Target, a DUF1801 domain-containing protein from Litorilituus sediminis: MDSKVQEVINLYPKEIAQRLYQVRTLIYATAQEHNIGAITETLKWGEPSYISPVGSTIRLGWKKQTPDNYYVYFHCKTSIIETIKEVYGEKFSYQGNRALVFNINQTLNNATLAHCLSLSLKYKK

Starting nanobody, numbered sequentially rather than by an antibody scheme: QVQLQESGGGLVQAGGSLRLSCAASGSMSRFLFMTWYRQAPGKQREWVATMENDGDINYASSVEGRFTLSRDNAKNTVYLQMNSLKPEDTAVYYCNLATIFGEYWGQGTQVTVSS

The site was a largely helical face of the target, running from Lys14 through Tyr21 and Thr25 to Glu33, with Asn110, Ala111 and Ala114 alongside. All structures and binding effects here were computed, not measured, and may be mistaken. Each design was built on the incumbent, the best so far, and compared with it.

## Design 1

In CDR2, p.Glu52Phe replaced a glutamate that hydrogen-bonded to the target's Thr25. The design was predicted to bind far worse. No reliable pose emerged, perhaps because this version of the interface depended on that bond.

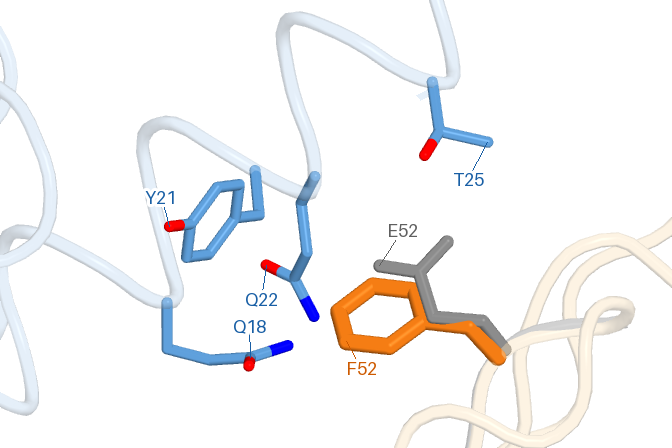
Mutation p.Glu52Phe overlaid on the earlier pose near target Gln18, Tyr21, Gln22 and Thr25, with the old side chain gray, the new orange and the target blue. Here and below, any dashes link polar atoms that lie close in one sampled model; the text counts only contacts that most of the models share.

## Design 2

The set p.Arg30Tyr/p.Ile100Arg/p.Phe101Lys/p.Glu103Met changed CDR1 and CDR3. Arg30 had formed a salt bridge with target Glu33, which Ile100 and Phe101 also touched, while Glu103 hydrogen-bonded to the target's Asn110 backbone. The variant underperformed badly in silico. Its placement was uncertain, and no single mutation could be blamed.

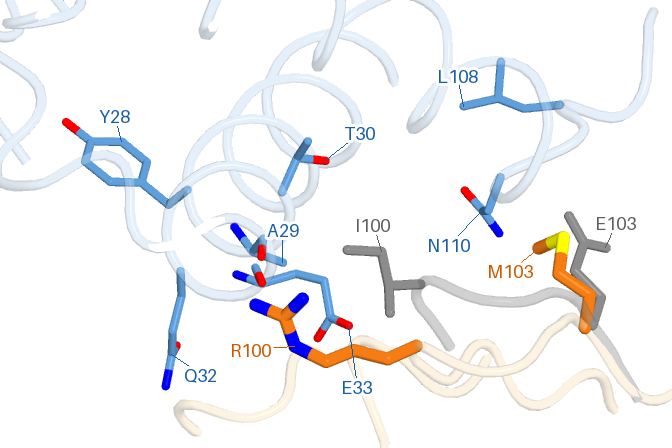
Mutations p.Ile100Arg/p.Glu103Met overlaid on the earlier pose near target Ala29, Glu33 and Asn110.

## Design 3

Next came p.Phe33Leu/p.Asp56Leu/p.Asn58Val/p.Tyr59His. Phe33 in CDR1 had rested on target Gln22 and Thr25. In CDR2, Asp56 had no steady partner, Asn58 hydrogen-bonded to target Gln18, and Tyr59 made a backbone hydrogen bond with target Lys14.

The modelled interface improved greatly, and this became the incumbent. Leu56 and Val58 both lay against target Tyr21, Leu33 kept the Gln22 contact, and His59 only grazed Lys14. The binder's Asp54 gained a salt bridge to target Arg24. Covering the tyrosine ring with aliphatic side chains plausibly helped, though no mutation was tested alone.

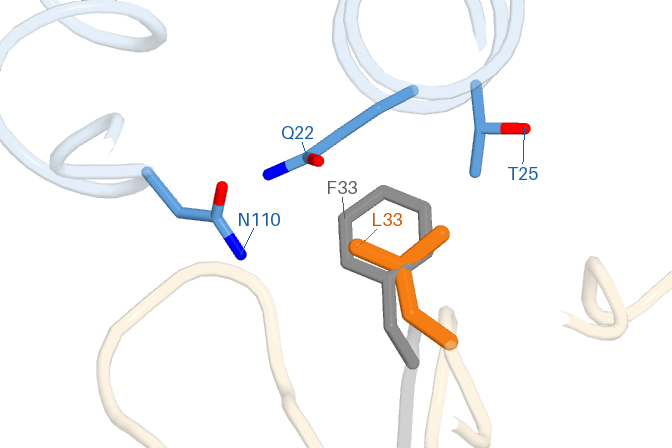
Mutation p.Phe33Leu with target Gln22, Thr25 and Asn110.

## Design 4

With p.Leu32Val/p.Leu56Ser, two leucines were shortened, the first from against target Thr25 and Ala29, the second from against Tyr21. This was expected to reduce affinity sharply. The model found no convincing complex, possibly because nonpolar contact was removed in two places.

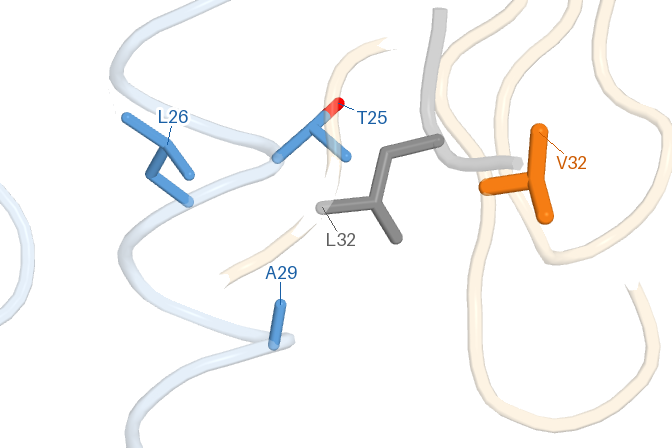
Mutation p.Leu32Val with target Thr25, Leu26 and Ala29.

## Design 5

The combination p.Glu52Trp/p.Asn53Ser/p.Asp54Ser/p.Ala98Ser fell mostly in CDR2. Glu52 had contacted target Tyr21 and Thr25, and Asp54 paired with Arg24; Asn53 and Ala98 only brushed target Thr25 and Asn110, respectively. By the model, binding became much less likely. With no dependable pose, tryptophan's bulk and the missing salt bridge remained only suspects.

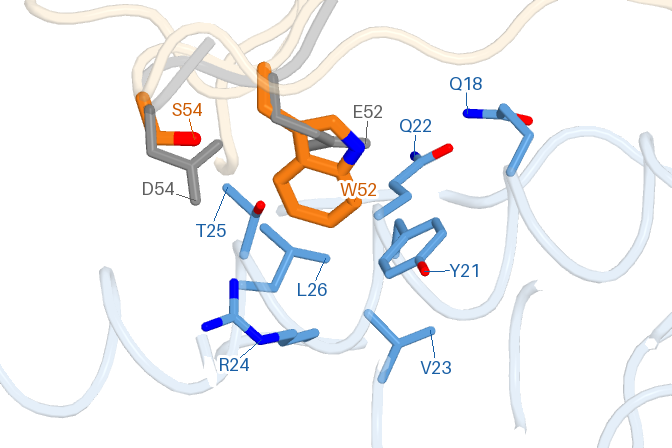
Mutations p.Glu52Trp/p.Asp54Ser overlaid on the earlier pose near target Tyr21, Arg24 and Thr25.

## Design 6

Alone, p.Asn53Ile altered a CDR2 residue in marginal contact with target Thr25. Predicted binding was far worse, and the pose became unreliable. So slight a contact did not explain this; the loop may have tolerated a β-branched residue poorly.

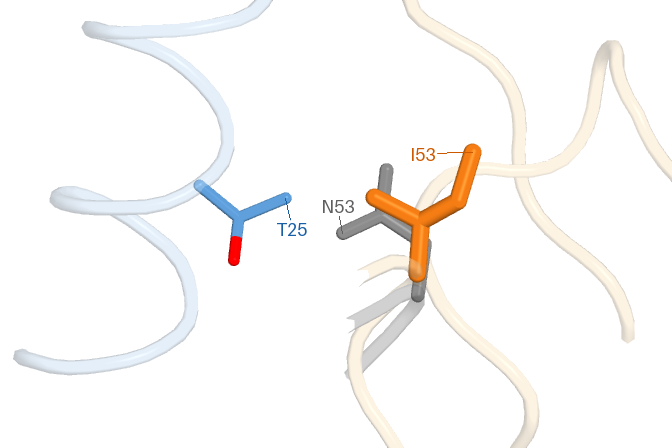
Mutation p.Asn53Ile with target Thr25.

## Design 7

In CDR3, p.Ile100Leu/p.Gly102Ala changed an isoleucine that lay on target Ala29 and Ala114, its backbone hydrogen-bonded to that of Ala111, and a glycine with no steady contact. The pair outperformed the incumbent in silico and was carried forward.

Leu100 kept those interactions and reached target Glu33, as did the binder's Phe101, although Thr99 lost a backbone hydrogen bond to target Asn110. Leucine's more distal branch may have fitted better, but Ala102, still off the target, could have steadied the loop.

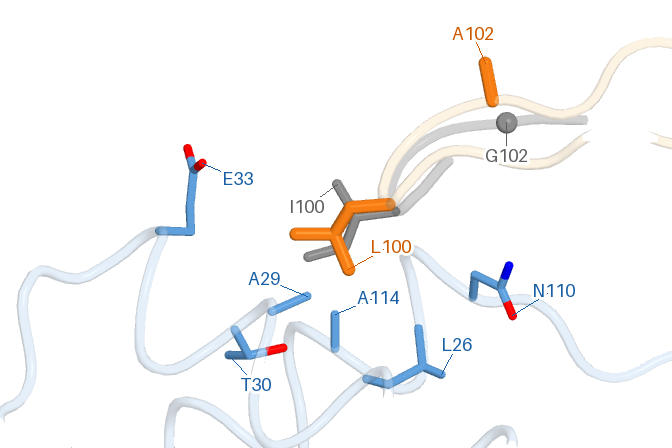
Mutations p.Ile100Leu/p.Gly102Ala with target Ala29, Glu33, Asn110 and Ala114.

## Design 8

The set p.Leu33Lys/p.Leu56Gln/p.Leu100Phe/p.Phe101Trp touched every CDR. On the target, Leu33 had met Gln22, Leu56 Met1 and Tyr21, Leu100 the patch around Ala29, and Phe101 Glu33. The modelled interface deteriorated severely, leaving no trustworthy pose. Added polarity at the first two positions or bulk at the others could have been responsible.

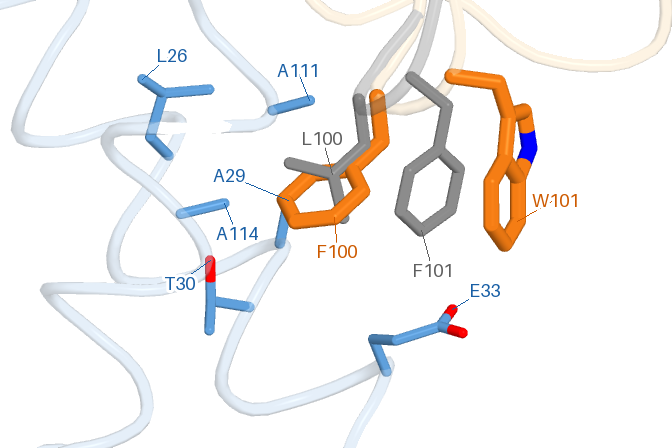
Mutations p.Leu100Phe/p.Phe101Trp overlaid on the earlier pose near target Ala29, Glu33 and Ala114.

## Design 9

The mutation p.Phe101Pro removed the ring lying on target Glu33. A large drop in affinity was expected, and the nanobody could not be placed with confidence. Proline also restricts the backbone, which may have disturbed neighbouring Leu100.

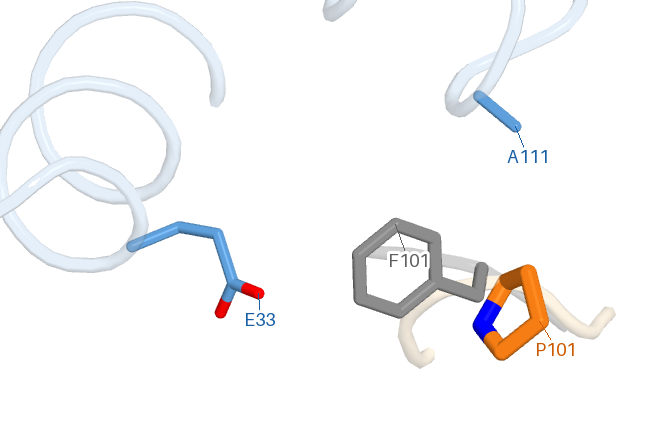
Mutation p.Phe101Pro overlaid on the earlier pose near target Glu33 and Ala111.

## Design 10

In p.Leu100His/p.Phe101Arg, polar side chains replaced the CDR3 pair covering target Ala29, Glu33 and Ala114. The design was much less likely to bind, by the model. No clear pose resulted, suggesting that a positive charge near Glu33 did not make up for lost nonpolar packing.

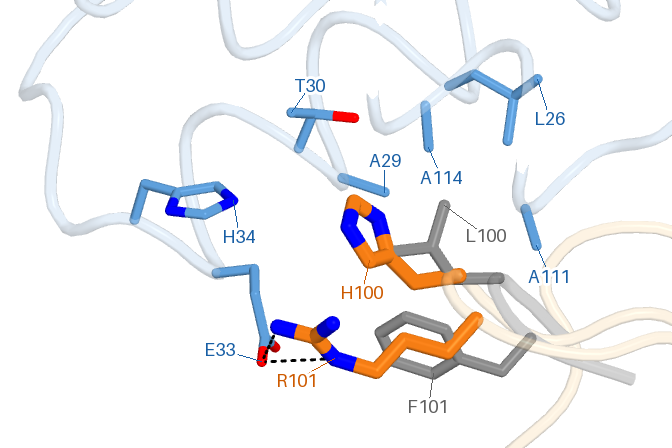
Mutations p.Leu100His/p.Phe101Arg with target Ala29, Glu33 and Ala114.

## Design 11

The conservative p.Leu100Val shortened the side chain resting on target Ala29, Glu33 and Ala114. It underperformed by a wide margin in silico. Val100 retained the backbone hydrogen bond to target Ala111 but none of the packing, so the position seemed to need reach as well as hydrophobicity.

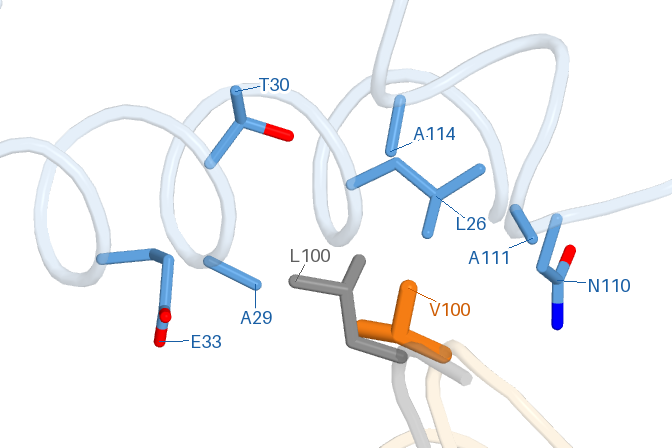
Mutation p.Leu100Val with target Ala29, Glu33, Ala111 and Ala114.

## Design 12

Back in CDR2, p.Thr50Val/p.Asn53Ile changed a threonine against target Gln18 and the asparagine skimming Thr25. The prediction was for far worse binding, without a settled pose. Since p.Asn53Ile had done as much alone, little could be learned about Val50.

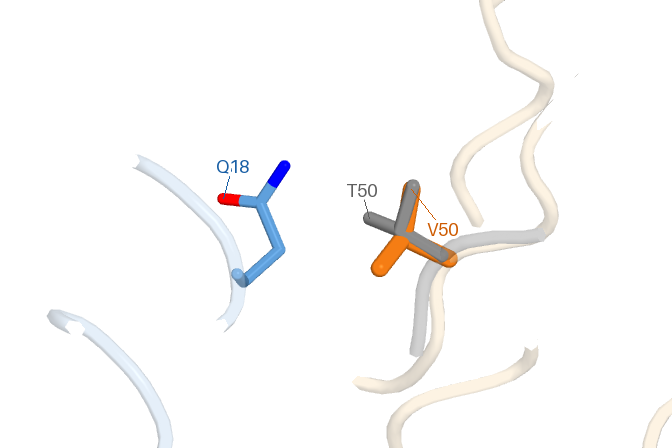
Mutation p.Thr50Val overlaid on the earlier pose near target Gln18.

## Design 13

With p.Asp54Ser, CDR2 gave up the carboxylate paired with target Arg24. The variant was predicted to bind worse. Ser54 found no steady partner, and although the binder's Leu33 picked up target Thr25, the salt bridge was apparently worth more.

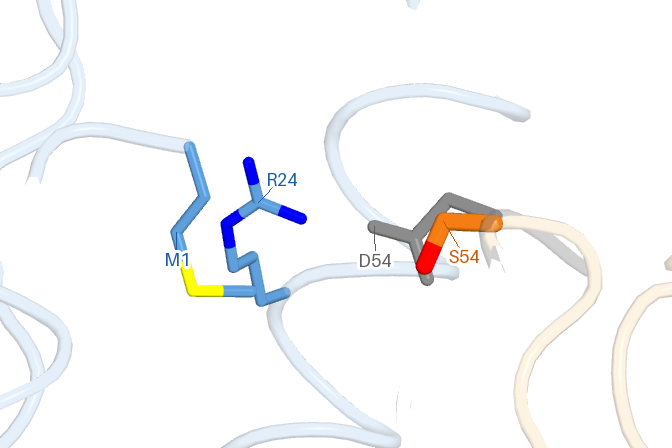
Mutation p.Asp54Ser with target Met1 and Arg24.

## Design 14

In CDR1, p.Leu32Thr/p.Leu33Gln replaced the leucines lying along target Gln22, Thr25 and Ala29. The modelled interface deteriorated markedly, and no pose was credible. This stretch of helix may have preferred nonpolar cover, despite its polar residues.

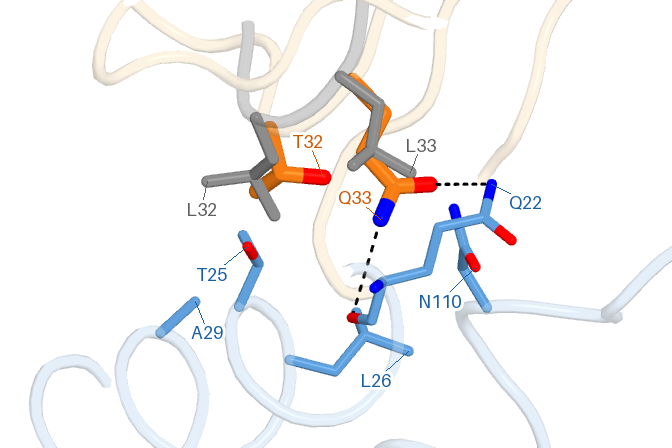
Mutations p.Leu32Thr/p.Leu33Gln with target Gln22, Thr25 and Ala29.

## Design 15

The set p.Leu32Trp/p.Leu33Asp/p.Glu52Ser/p.Leu100Gln changed the same leucines, the glutamate on target Tyr21 and Thr25, and the CDR3 leucine on Ala29, Glu33 and Ala114. It was expected to reduce affinity greatly.

Asp33 hydrogen-bonded to target Thr25, which Trp32 and Ser52 scarcely reached, and Gln100 kept only Ala29. New CDR1 contacts with target Tyr28, Ala29 and Gln32 suggested a shifted pose that did not recover the lost packing.

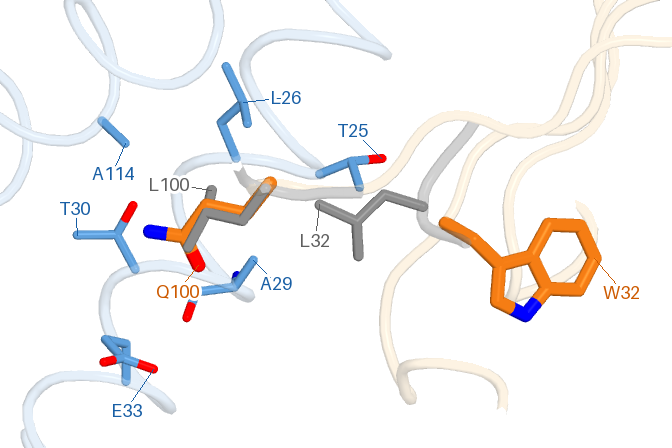
Mutations p.Leu32Trp/p.Leu100Gln with target Thr25, Ala29, Glu33 and Ala114.

## Design 16

Here p.Glu52Phe was made on the current incumbent, where the glutamate touched target Tyr21 and hydrogen-bonded to Thr25. This time it was predicted to bind far better, and it became the incumbent.

Phe52 settled against target Gln18, Tyr21 and Gln22. The binder's Thr50 gained a hydrogen bond to Gln18, which Val58 no longer touched, and Thr99 regained its bond to target Asn110. The reversal from design 1 had to reflect the intervening mutations: perhaps the smaller Leu33 made room, or Leu56 and Val58 supplied nonpolar neighbours for the ring.

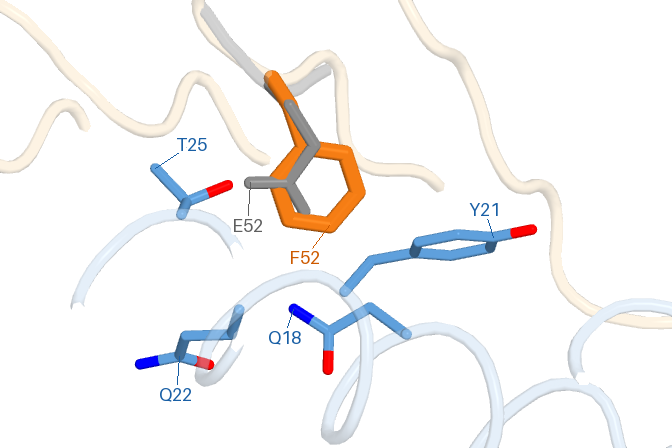
Mutation p.Glu52Phe with target Gln18, Tyr21, Gln22 and Thr25.

## Design 17

In p.Arg30Gly/p.His59Tyr/p.Phe101Tyr/p.Ala102Gly, Arg30 and Ala102 had no steady contacts, His59 grazed target Lys14, and Phe101 lay on Glu33. Predicted binding was essentially unchanged, so the incumbent stayed. Tyr101 hydrogen-bonded to target Glu33, while the other positions remained peripheral. These changes seemed tolerated, though opposing effects could have cancelled.

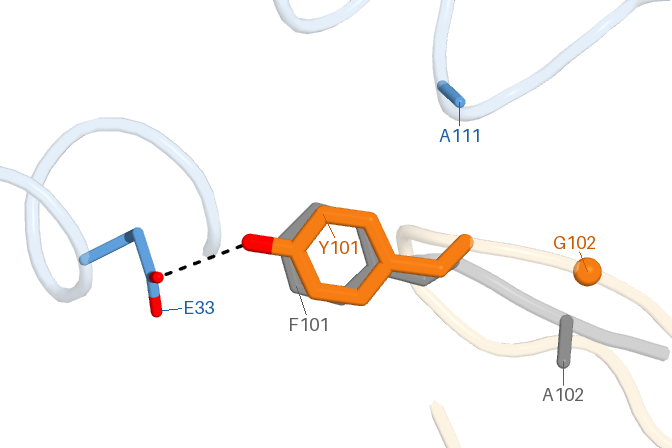
Mutations p.Phe101Tyr/p.Ala102Gly with target Glu33 and Ala111.

## Design 18

The mutation p.Leu33Arg put a long, charged side chain where leucine met target Gln22. By the model, the variant was less likely to bind. Arg33 added a hydrogen bond to Gln22, but the binder's Leu32, Phe52 and Phe101 lost contact with target Ala29, Gln18 and Glu33, respectively. The arginine may have nudged its neighbours out of place.

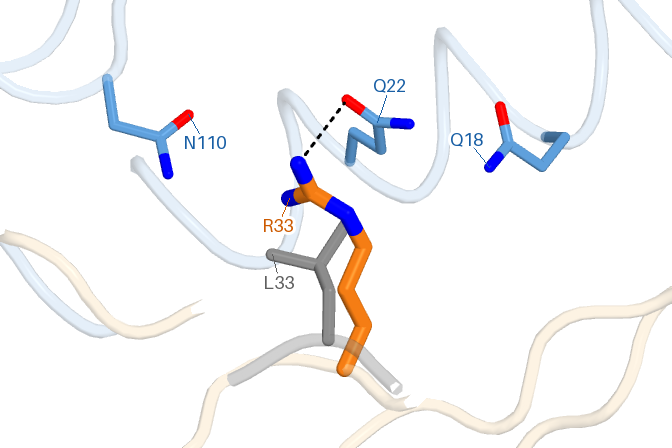
Mutation p.Leu33Arg with target Gln18, Gln22 and Asn110.

## The overall best and its interface

Design 16 was the best, with a confidently modelled interface and far better predicted binding than the start. It carried p.Phe33Leu/p.Glu52Phe/p.Asp56Leu/p.Asn58Val/p.Tyr59His/p.Ile100Leu/p.Gly102Ala.

Its sequence: QVQLQESGGGLVQAGGSLRLSCAASGSMSRFLLMTWYRQAPGKQREWVATMFNDGLIVHASSVEGRFTLSRDNAKNTVYLQMNSLKPEDTAVYYCNLATLFAEYWGQGTQVTVSS

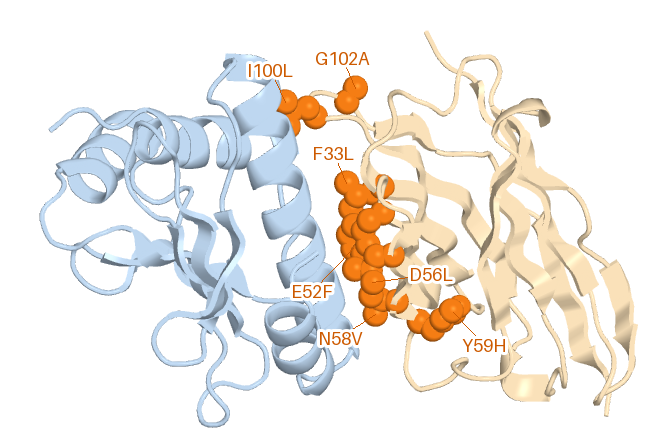
The final complex, with the target pale blue, the binder pale orange and side chains differing from the start as orange spheres.

The predictions favored nonpolar cover along the target's helical face. Binder Phe52, Leu56 and Val58 gathered around target Tyr21, while Leu32 and Leu33 covered Gln22, Thr25 and Ala29. Position 100 did best with a leucine reaching target Ala29 and Ala114, beside phenylalanine or tyrosine at 101 facing Glu33. An acid at 54 was favored opposite target Arg24. Framework Trp47 and Glu64, both untested, met the target around Lys14.

The predictions argued against valine at 100, proline at 101, isoleucine at 53 and arginine at 33, and, less cleanly, against polar replacements for the other interface leucines. Phenylalanine at 52 was favored only after its surroundings had changed, so a mutation rejected in one background could merit retesting in another.